# Designing a minibinder for an HTH gntR-type domain-containing protein

Target, from Pseudomonadota: MHTLLESLRLENSGVPIYIQLREQILRNLGAGVLTRGDQMPTMREMAVALKIDLNTVRHAYDELERMGAITLVRGRGSFVARPPPAISVREQAKQIDSLAKQTLATAVAAGIDPVALADRIKALARQEE

Starting binder: SDDDDEERALRFRAYVLSSFRPQVRRLQGDDDSPAARARFRRVEREMLRSLRRFYRANSGTLSDEELEERAWYLIQPYVLELQ

The predicted pose of the binder on its target:
Amino acid sequence: MHTLLESLRLENSGVPIYIQLREQILRNLGAGVLTRGDQMPTMREMAVALKIDLNTVRHAYDELERMGAITLVRGRGSFVARPPPAISVREQAKQIDSLAKQTLATAVAAGIDPVALADRIKALARQEE
Amino acid sequence: SDDDDEERALRFRAYVLSSFRPQVRRLQGDDDSPAARARFRRVEREMLRSLRRFYRANSGTLSDEELEERAWYLIQPYVLELQ
């Protein structure tokens, strides 16, 4: 019935079922099986279809909600959420610019050549992985 | 061009790392033991390999925003592995 349910493959592998469920749901969301705003199977539908305990499903759904992957809407069910924002390229550029301006001002006030400082920062960054 | 394609791929990799590393640091705190660093490097490498395959398969059909949204979900199992 629900497309997500057809994609789930729980194994008797020693890995707890709620971990398998959580990971496979995340992988299916990444594959585009469901997208933002789509309704998840209810916890009962999931438990029945997979023949697993309702509390196991609740555990997985609670963790998915805590991380922001799904949202529980009381009385309506669970829905695929918008992912939390990571630092975007634009936001990272703003943070880099702000820090560069602050560092430049500090260097100038201290009589430090900013170009020499920038070269040293690049050299240090290359020493890290 | 090939340069534009390479630059786009580098931006995607940068997004993946900027999403992954802060989440892991929040979970691990200040643990900087050799074992913790080795485990982090192994999981990060596995994640990057997986996300590179995803990118190669999807970059021709998805926008950068769509790639990033999908990648966020694919990153989470690796974050959770380091929990």
């Amino acid at each position: 019935m629900h497309t997500l349910l057809e994609s789930l493959r729980l194994e008797n592998s020693g890995v707890p079922i709620y971990i398998q469920l959580r990971e496979q749901i995340l992988r299916n969301l990444g594959a585009g099986v469901l997208t933002r705003g789509d309704q998840m199977p209810t916890m009962r539908e999931m438990a029945v279809a997979l023949k697993i305990d309702l509390n196991t499903v609740r555990h997985a759904y609670d963790e998915l909600e805590r991380m922001g992957a799904i949202t529980l809407v009381r009385g309506r069910g669970s829905f695929v959420a918008r992912p939390p924002p990571a630092i975007s390229v634009r936001e990272q550029a703003k943070q880099i610019d702000s820090l560069a301006k602050q560092t430049l001002a500090t260097a100038v006030a201290a009589g430090i050549d900013p170009v020499a400082l920038a070269d040293r920062i690049k050299a240090l960054a290359r020493q890290e992985e | 061009s090939d340069d534009d394609d390479e630059e786009r791929a580098l931006r995607f990799r940068a997004y993946v790392l900027s999403s992954f590393r802060p989440q892991v640091r929040r979970l691990q705190g200040d643990d900087d033991s050799p074992a913790a660093r080795a485990r982090f490097r192994r999981v990060e490498r596995e994640m990057l390999r997986s996300l590179r395959r995803f990118y190669r398969a999807n970059s021709g059909t998805l926008s950068d925003e769509e790639l990033e949204e999908r990648a966020w979900y694919l990153i989470q199992p690796y974050v959770l592995e380091l929990q």

Every structure and binding outcome here is computed, not measured.

## 1. Binder position 77

Once p.Pro77Leu is introduced in helix 3, the binder is predicted to bind far more tightly. Leucine keeps proline's packing on target Glu23 and Leu26 and adds Arg27, while binder Glu65 and Glu69 engage target Arg36. Longer hydrophobic reach and a more regular helix probably help. This variant becomes the template, the design on which further substitutions are made.

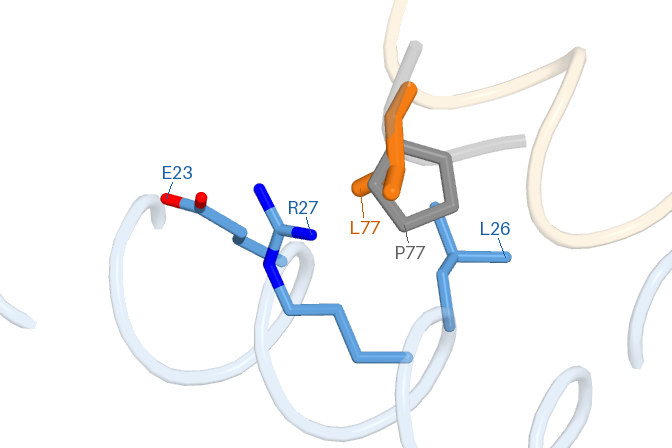
p.Pro77Leu beside target Glu23, Leu26 and Arg27, with the old side chain gray, the new orange and target residues blue. Here and below, any dashes link polar atoms that lie close in one sampled model; the description keeps to bonds found in a majority of the models.

## 2. Binder positions 15 and 80

Here's the deal with p.Tyr15Leu plus p.Leu80Gln: predicted binding is worse. Position 15, in helix 1, loses a glancing contact with target Ala86. Gln80, in helix 3, still packs on target Arg22 and Met67 and adds a hydrogen bond to Arg22. Polarity may suit this patch poorly, but either substitution could be responsible.

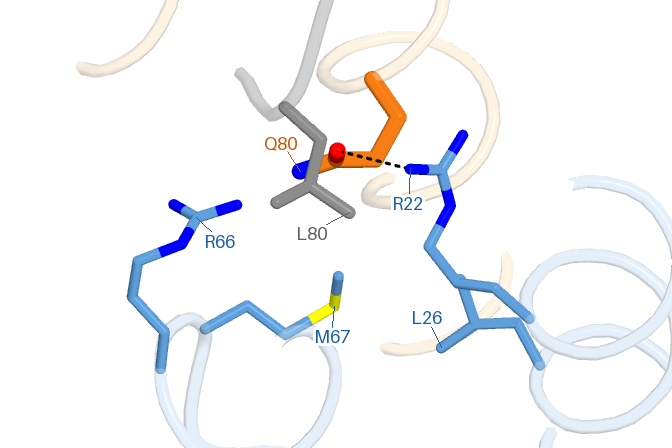
p.Leu80Gln with target Arg22, Leu26, Arg66 and Met67.

## 3. Binder positions 13 and 73

Predicted affinity for the p.Arg13Tyr, p.Tyr73Thr variant drops sharply, and no reliable complex emerges. In the template, Arg13 (helix 1) touches target Glu129, while Tyr73 (helix 3) lies against Leu26, Leu29, Gly30, Ala69 and Pro83 and hydrogen-bonds to the Ala81 backbone. Threonine may be too short for this site, though its effect is not isolated.

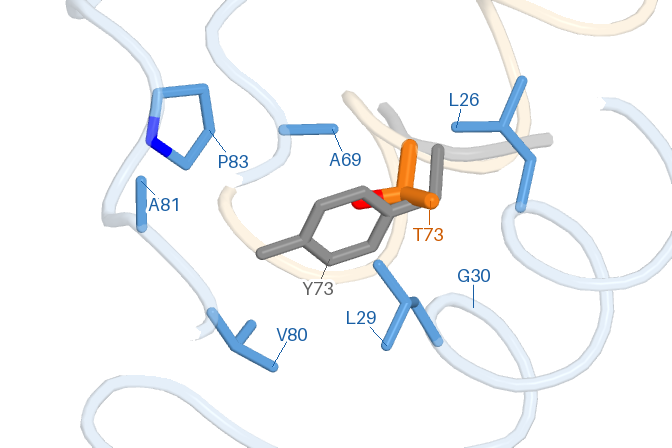
p.Tyr73Thr with target Leu26, Leu29, Gly30, Ala69, Ala81 and Pro83.

## 4. Binder positions 10 and 77

Binding after p.Leu10Lys and p.Leu77Phe is, by prediction, greatly reduced. Position 10, in helix 1, stops brushing target Ala125 and Arg126, and Phe77 loses target Leu26. Binder Asp30 gains a salt bridge to target Arg126, but Glu65 loses its bridge to Arg36. The ring may fit poorly, although the lysine could also contribute.

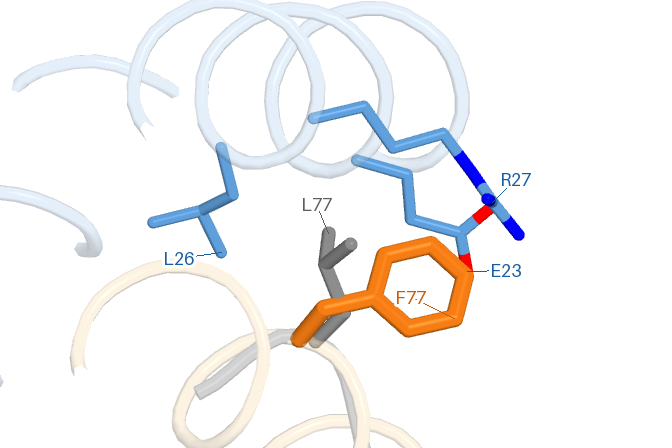
p.Leu77Phe with target Glu23, Leu26 and Arg27, the old binder laid onto the new pose.

## 5. Binder positions 19 and 22

Together, p.Ser19Ala and p.Pro22Ala are predicted to strengthen binding. Ser19 only grazed target Ala86, and neither Pro22 nor either alanine makes a lasting contact. Nearby, binder Gln23 gains a hydrogen bond to the target's Met67 backbone, and Arg26 to the Arg66 and Met67 backbones, although Tyr73 leaves target Leu26 and Gly30. Alanine favors helices, so the pair may help indirectly by settling helix 1. This variant becomes the template.

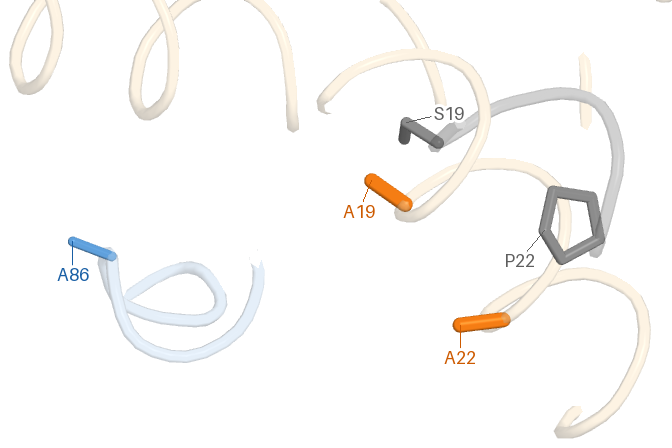
p.Ser19Ala and p.Pro22Ala with target Ala86.

## 6. Binder positions 70 and 77

Once p.Arg70Ala and p.Leu77Phe enter helix 3, modelled binding becomes far weaker. Arg70 lay along target Gly30 to Gly32 and hydrogen-bonded to the Ala31 backbone; in a shifted pose, alanine touches Pro85 instead. Phe77 loses target Glu23, and binder Glu69 releases target Arg36. Both phenylalanine variants fare badly, but neither tests it alone.

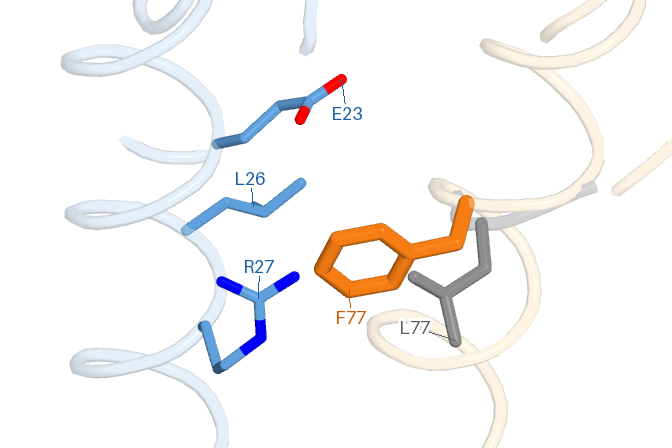
p.Leu77Phe with target Glu23, Leu26 and Arg27, the old binder laid onto the new pose.

## 7. Binder position 76

With p.Gln76Gly, the story is worse predicted binding. Glutamine rests on target Leu26 and Met67, which glycine hardly reaches. Removing the side chain probably uncovers this hydrophobic patch and may loosen helix 3.

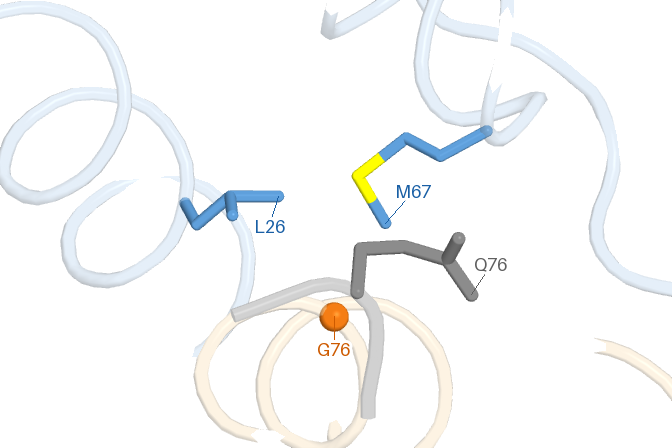
p.Gln76Gly with target Leu26 and Met67.

## 8. Binder position 52

Predicted affinity for the p.Arg52His variant stays about the same. This helix 2 position loses its packing and salt bridge with target Glu129. That residue ends the target chain, where a likely exposed, mobile ion pair may be worth little.

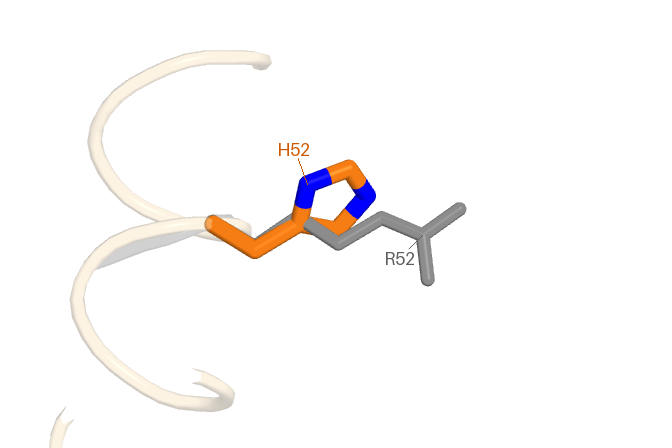
p.Arg52His, the old binder laid onto the new pose, with no target residue close enough to draw.

## 9. Binder position 77

Binding after p.Leu77Ile is computed to be essentially unchanged. Isoleucine meets the same target residues, Glu23, Leu26 and Arg27, suggesting that an aliphatic side chain of this size matters more than its branching. The template keeps leucine.

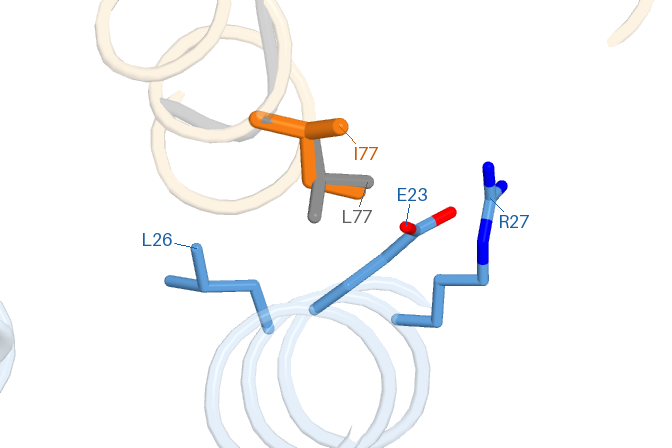
p.Leu77Ile with target Glu23, Leu26 and Arg27, the old binder laid onto the new pose.

## 10. Binder position 26

In the model, p.Arg26Asp weakens binding. From helix 1, arginine hydrogen-bonds to the backbone of target Arg66 and Met67; short, negative aspartate cannot donate such bonds and loses contact. Binder Gln23 and Leu27 also release target Met67, and Gln83 releases Arg66, so arginine may support a wider network.

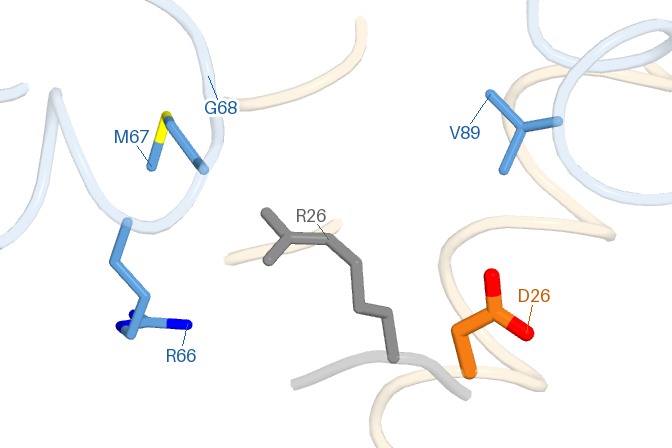
p.Arg26Asp with target Arg66, Met67, Gly68 and Val89.

## 11. Binder positions 23 and 52

Once p.Gln23Glu and p.Arg52Met are introduced, the binder is predicted to bind more weakly. Glu23 lacks glutamine's amide donor and loses the hydrogen bond to the target's Met67 backbone, while Met52 loses target Glu129. Since histidine drops Glu129 without apparent cost, position 23 is the likelier cause, though unproven.

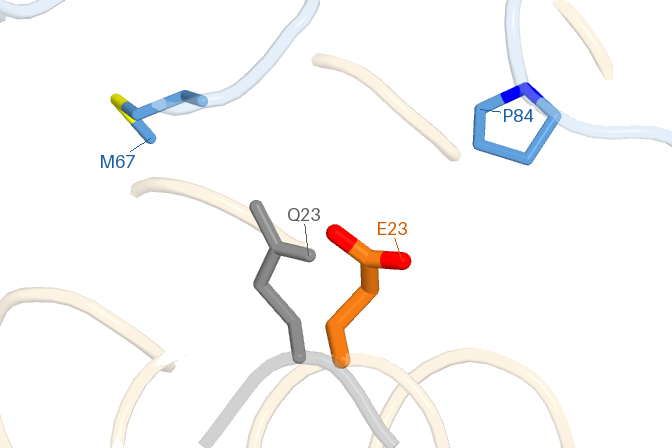
p.Gln23Glu with target Met67 and Pro84.

## 12. Binder position 6

Here's how p.Glu6Leu fares: predicted binding is about the same. In helix 1, a salt bridge to target Arg126 gives way to packing on that residue. Either the two interactions are comparable or neither contributes much.

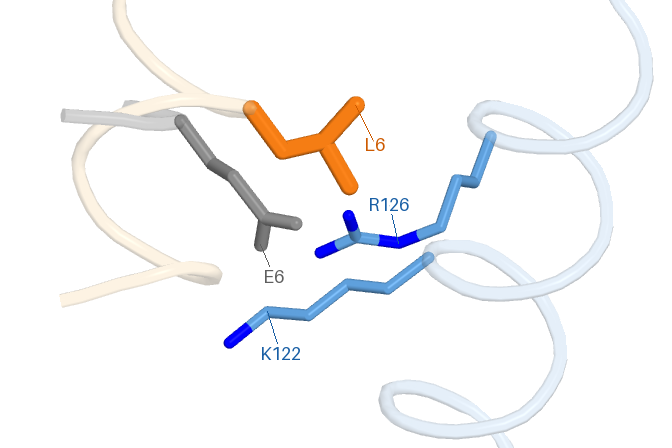
p.Glu6Leu with target Lys122 and Arg126.

## 13. Binder position 52

Predicted affinity for the p.Arg52Lys variant holds roughly level. Lysine keeps the positive charge but not the contact with target Glu129, again suggesting that this salt bridge is dispensable.

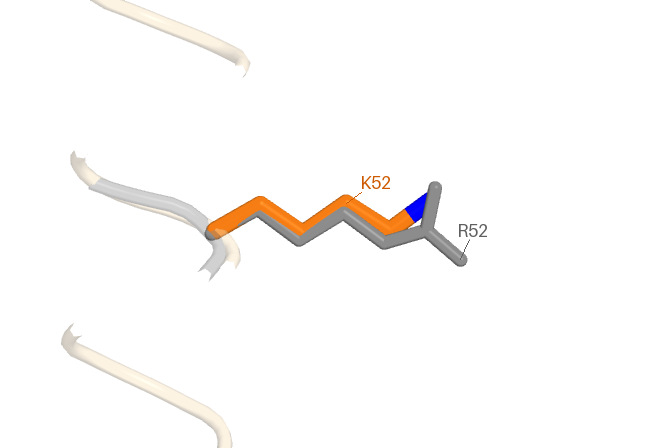
p.Arg52Lys, the old binder laid onto the new pose, with no target residue close enough to draw.

## 14. Binder position 74

Binding after p.Leu74Ala is expected to be reduced. Leucine reaches from helix 3 to target Gly30, whereas alanine falls short; binder Gln83 also loses its hydrogen bond to target Arg66. Glycine has no side chain, so the binder probably must supply the bulk here.

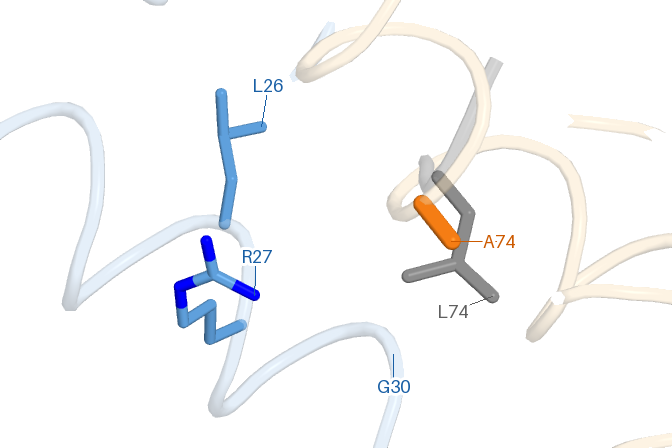
p.Leu74Ala with target Leu26, Arg27 and Gly30.

## 15. Binder positions 65 and 68

The helix 3 pair p.Glu65Lys and p.Glu68Tyr is predicted to weaken binding. Both glutamates only skim the target, at Arg36 and Ala86 respectively. Lys65 puts positive charge near Arg36, and Tyr68 finds no stable partner. Repulsion is a plausible cause, but is not tested separately.

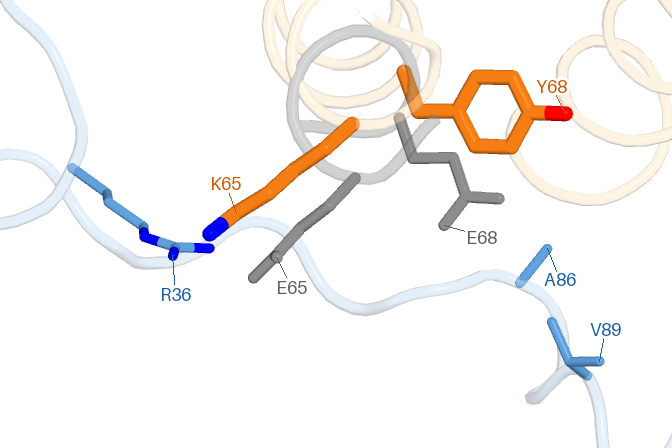
p.Glu65Lys and p.Glu68Tyr with target Arg36, Ala86 and Val89.

## 16. Binder positions 54 and 73

Once p.Phe54Leu and p.Tyr73Leu are introduced, computed binding becomes much weaker. Position 54, in helix 2, grazes target Gly30 either way. Leu73 keeps target Leu29 but trades Val80, Pro83 and the Ala81 hydrogen bond for Gly30 and Ala69. Leucine may fit poorly, or losing Phe54 may disturb the binder's own packing.

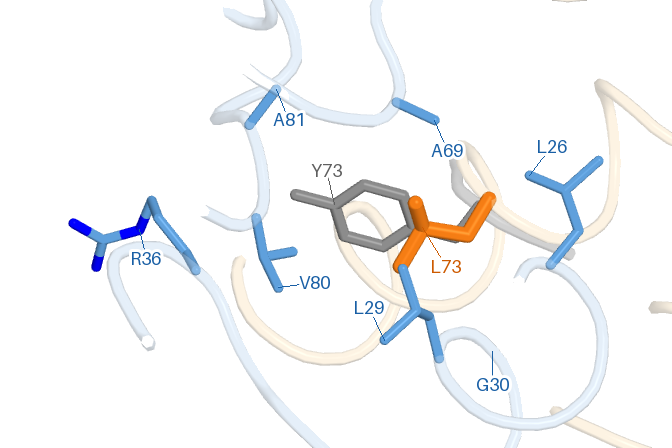
p.Tyr73Leu with target Leu26, Leu29, Gly30, Ala69, Val80 and Ala81.

## 17. Binder positions 73 and 79

For p.Tyr73Met with p.Val79Phe, the upshot is about the same predicted binding. Met73 packs on target Leu29 and Ala69 without the Ala81 hydrogen bond, so that bond seems nonessential here. Phe79, in helix 3, packs on target Met67, which valine only brushed, and binder Tyr15 gains target Pro84. Flexible methionine may fit adequately, or these gains may offset a loss. The template stays.

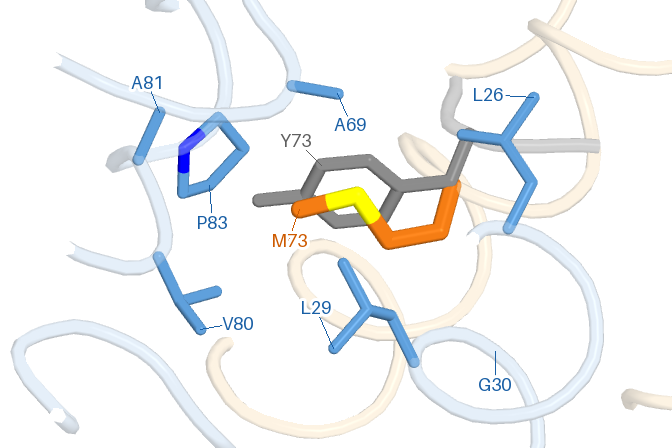
p.Tyr73Met with target Leu29, Ala69, Val80, Ala81 and Pro83.

## 18. Binder positions 70 and 72

Predicted affinity for the p.Arg70Trp, p.Trp72Arg variant falls steeply, with no trustworthy pose. In the template's helix 3, Arg70 follows target Gly30 to Gly32, and Trp72 covers Gly68, Ala69, Pro83 and Pro84. The swap may crowd the first site and put charge on the nonpolar second, but the effects cannot be separated.

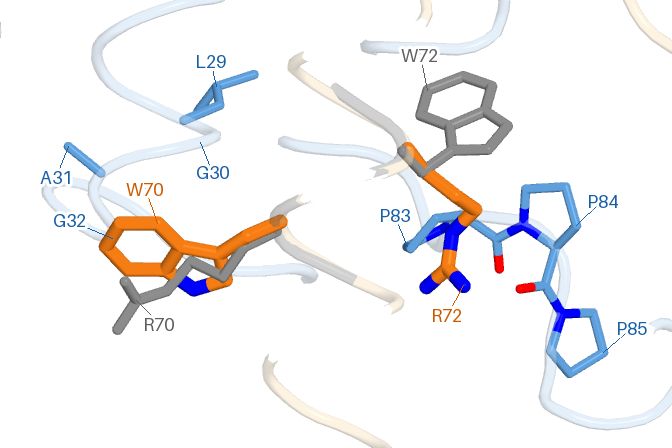
p.Arg70Trp and p.Trp72Arg near target Gly30 to Gly32 and Pro83 to Pro85, the variant laid onto the earlier pose.

## What the predictions favor

The best design is variant 5, carrying p.Ser19Ala, p.Pro22Ala and p.Pro77Leu. It has a confidently modelled interface and is predicted to bind far better than the starting binder.

Final binder: SDDDDEERALRFRAYVLSAFRAQVRRLQGDDDSPAARARFRRVEREMLRSLRRFYRANSGTLSDEELEERAWYLIQLYVLELQ

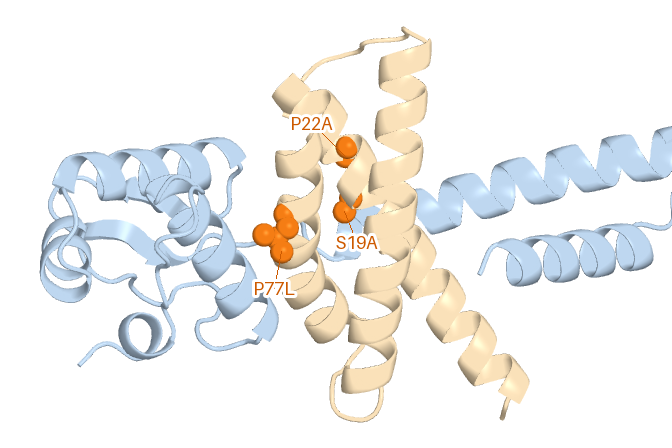
The final complex, with the target pale blue, the binder pale orange and side chains that differ from the start as orange spheres.

Binder helix 3 carries most of the interface. The predictions favor leucine or isoleucine at 77, against target Glu23, Leu26 and Arg27, with Leu74 covering Gly30 and Gln76 covering Leu26 and Met67. Paired substitutions support, less directly, keeping Arg70, aromatic Trp72, hydrophobic Leu80 and Tyr73, for which methionine can serve alongside Phe79.

In helix 1, the predictions favor the alanine pair at 19 and 22, with hydrogen-bond donors at 23 and 26 facing the target backbone around Met67. Binder positions 6 and 52 tolerate the changes tried.

They disfavor proline at 77, aspartate at 26, and trimming 74 or 76. On evidence from pairs alone, they also caution against phenylalanine at 77, threonine or leucine at 73, glutamate at 23, and positive charge near target Arg36.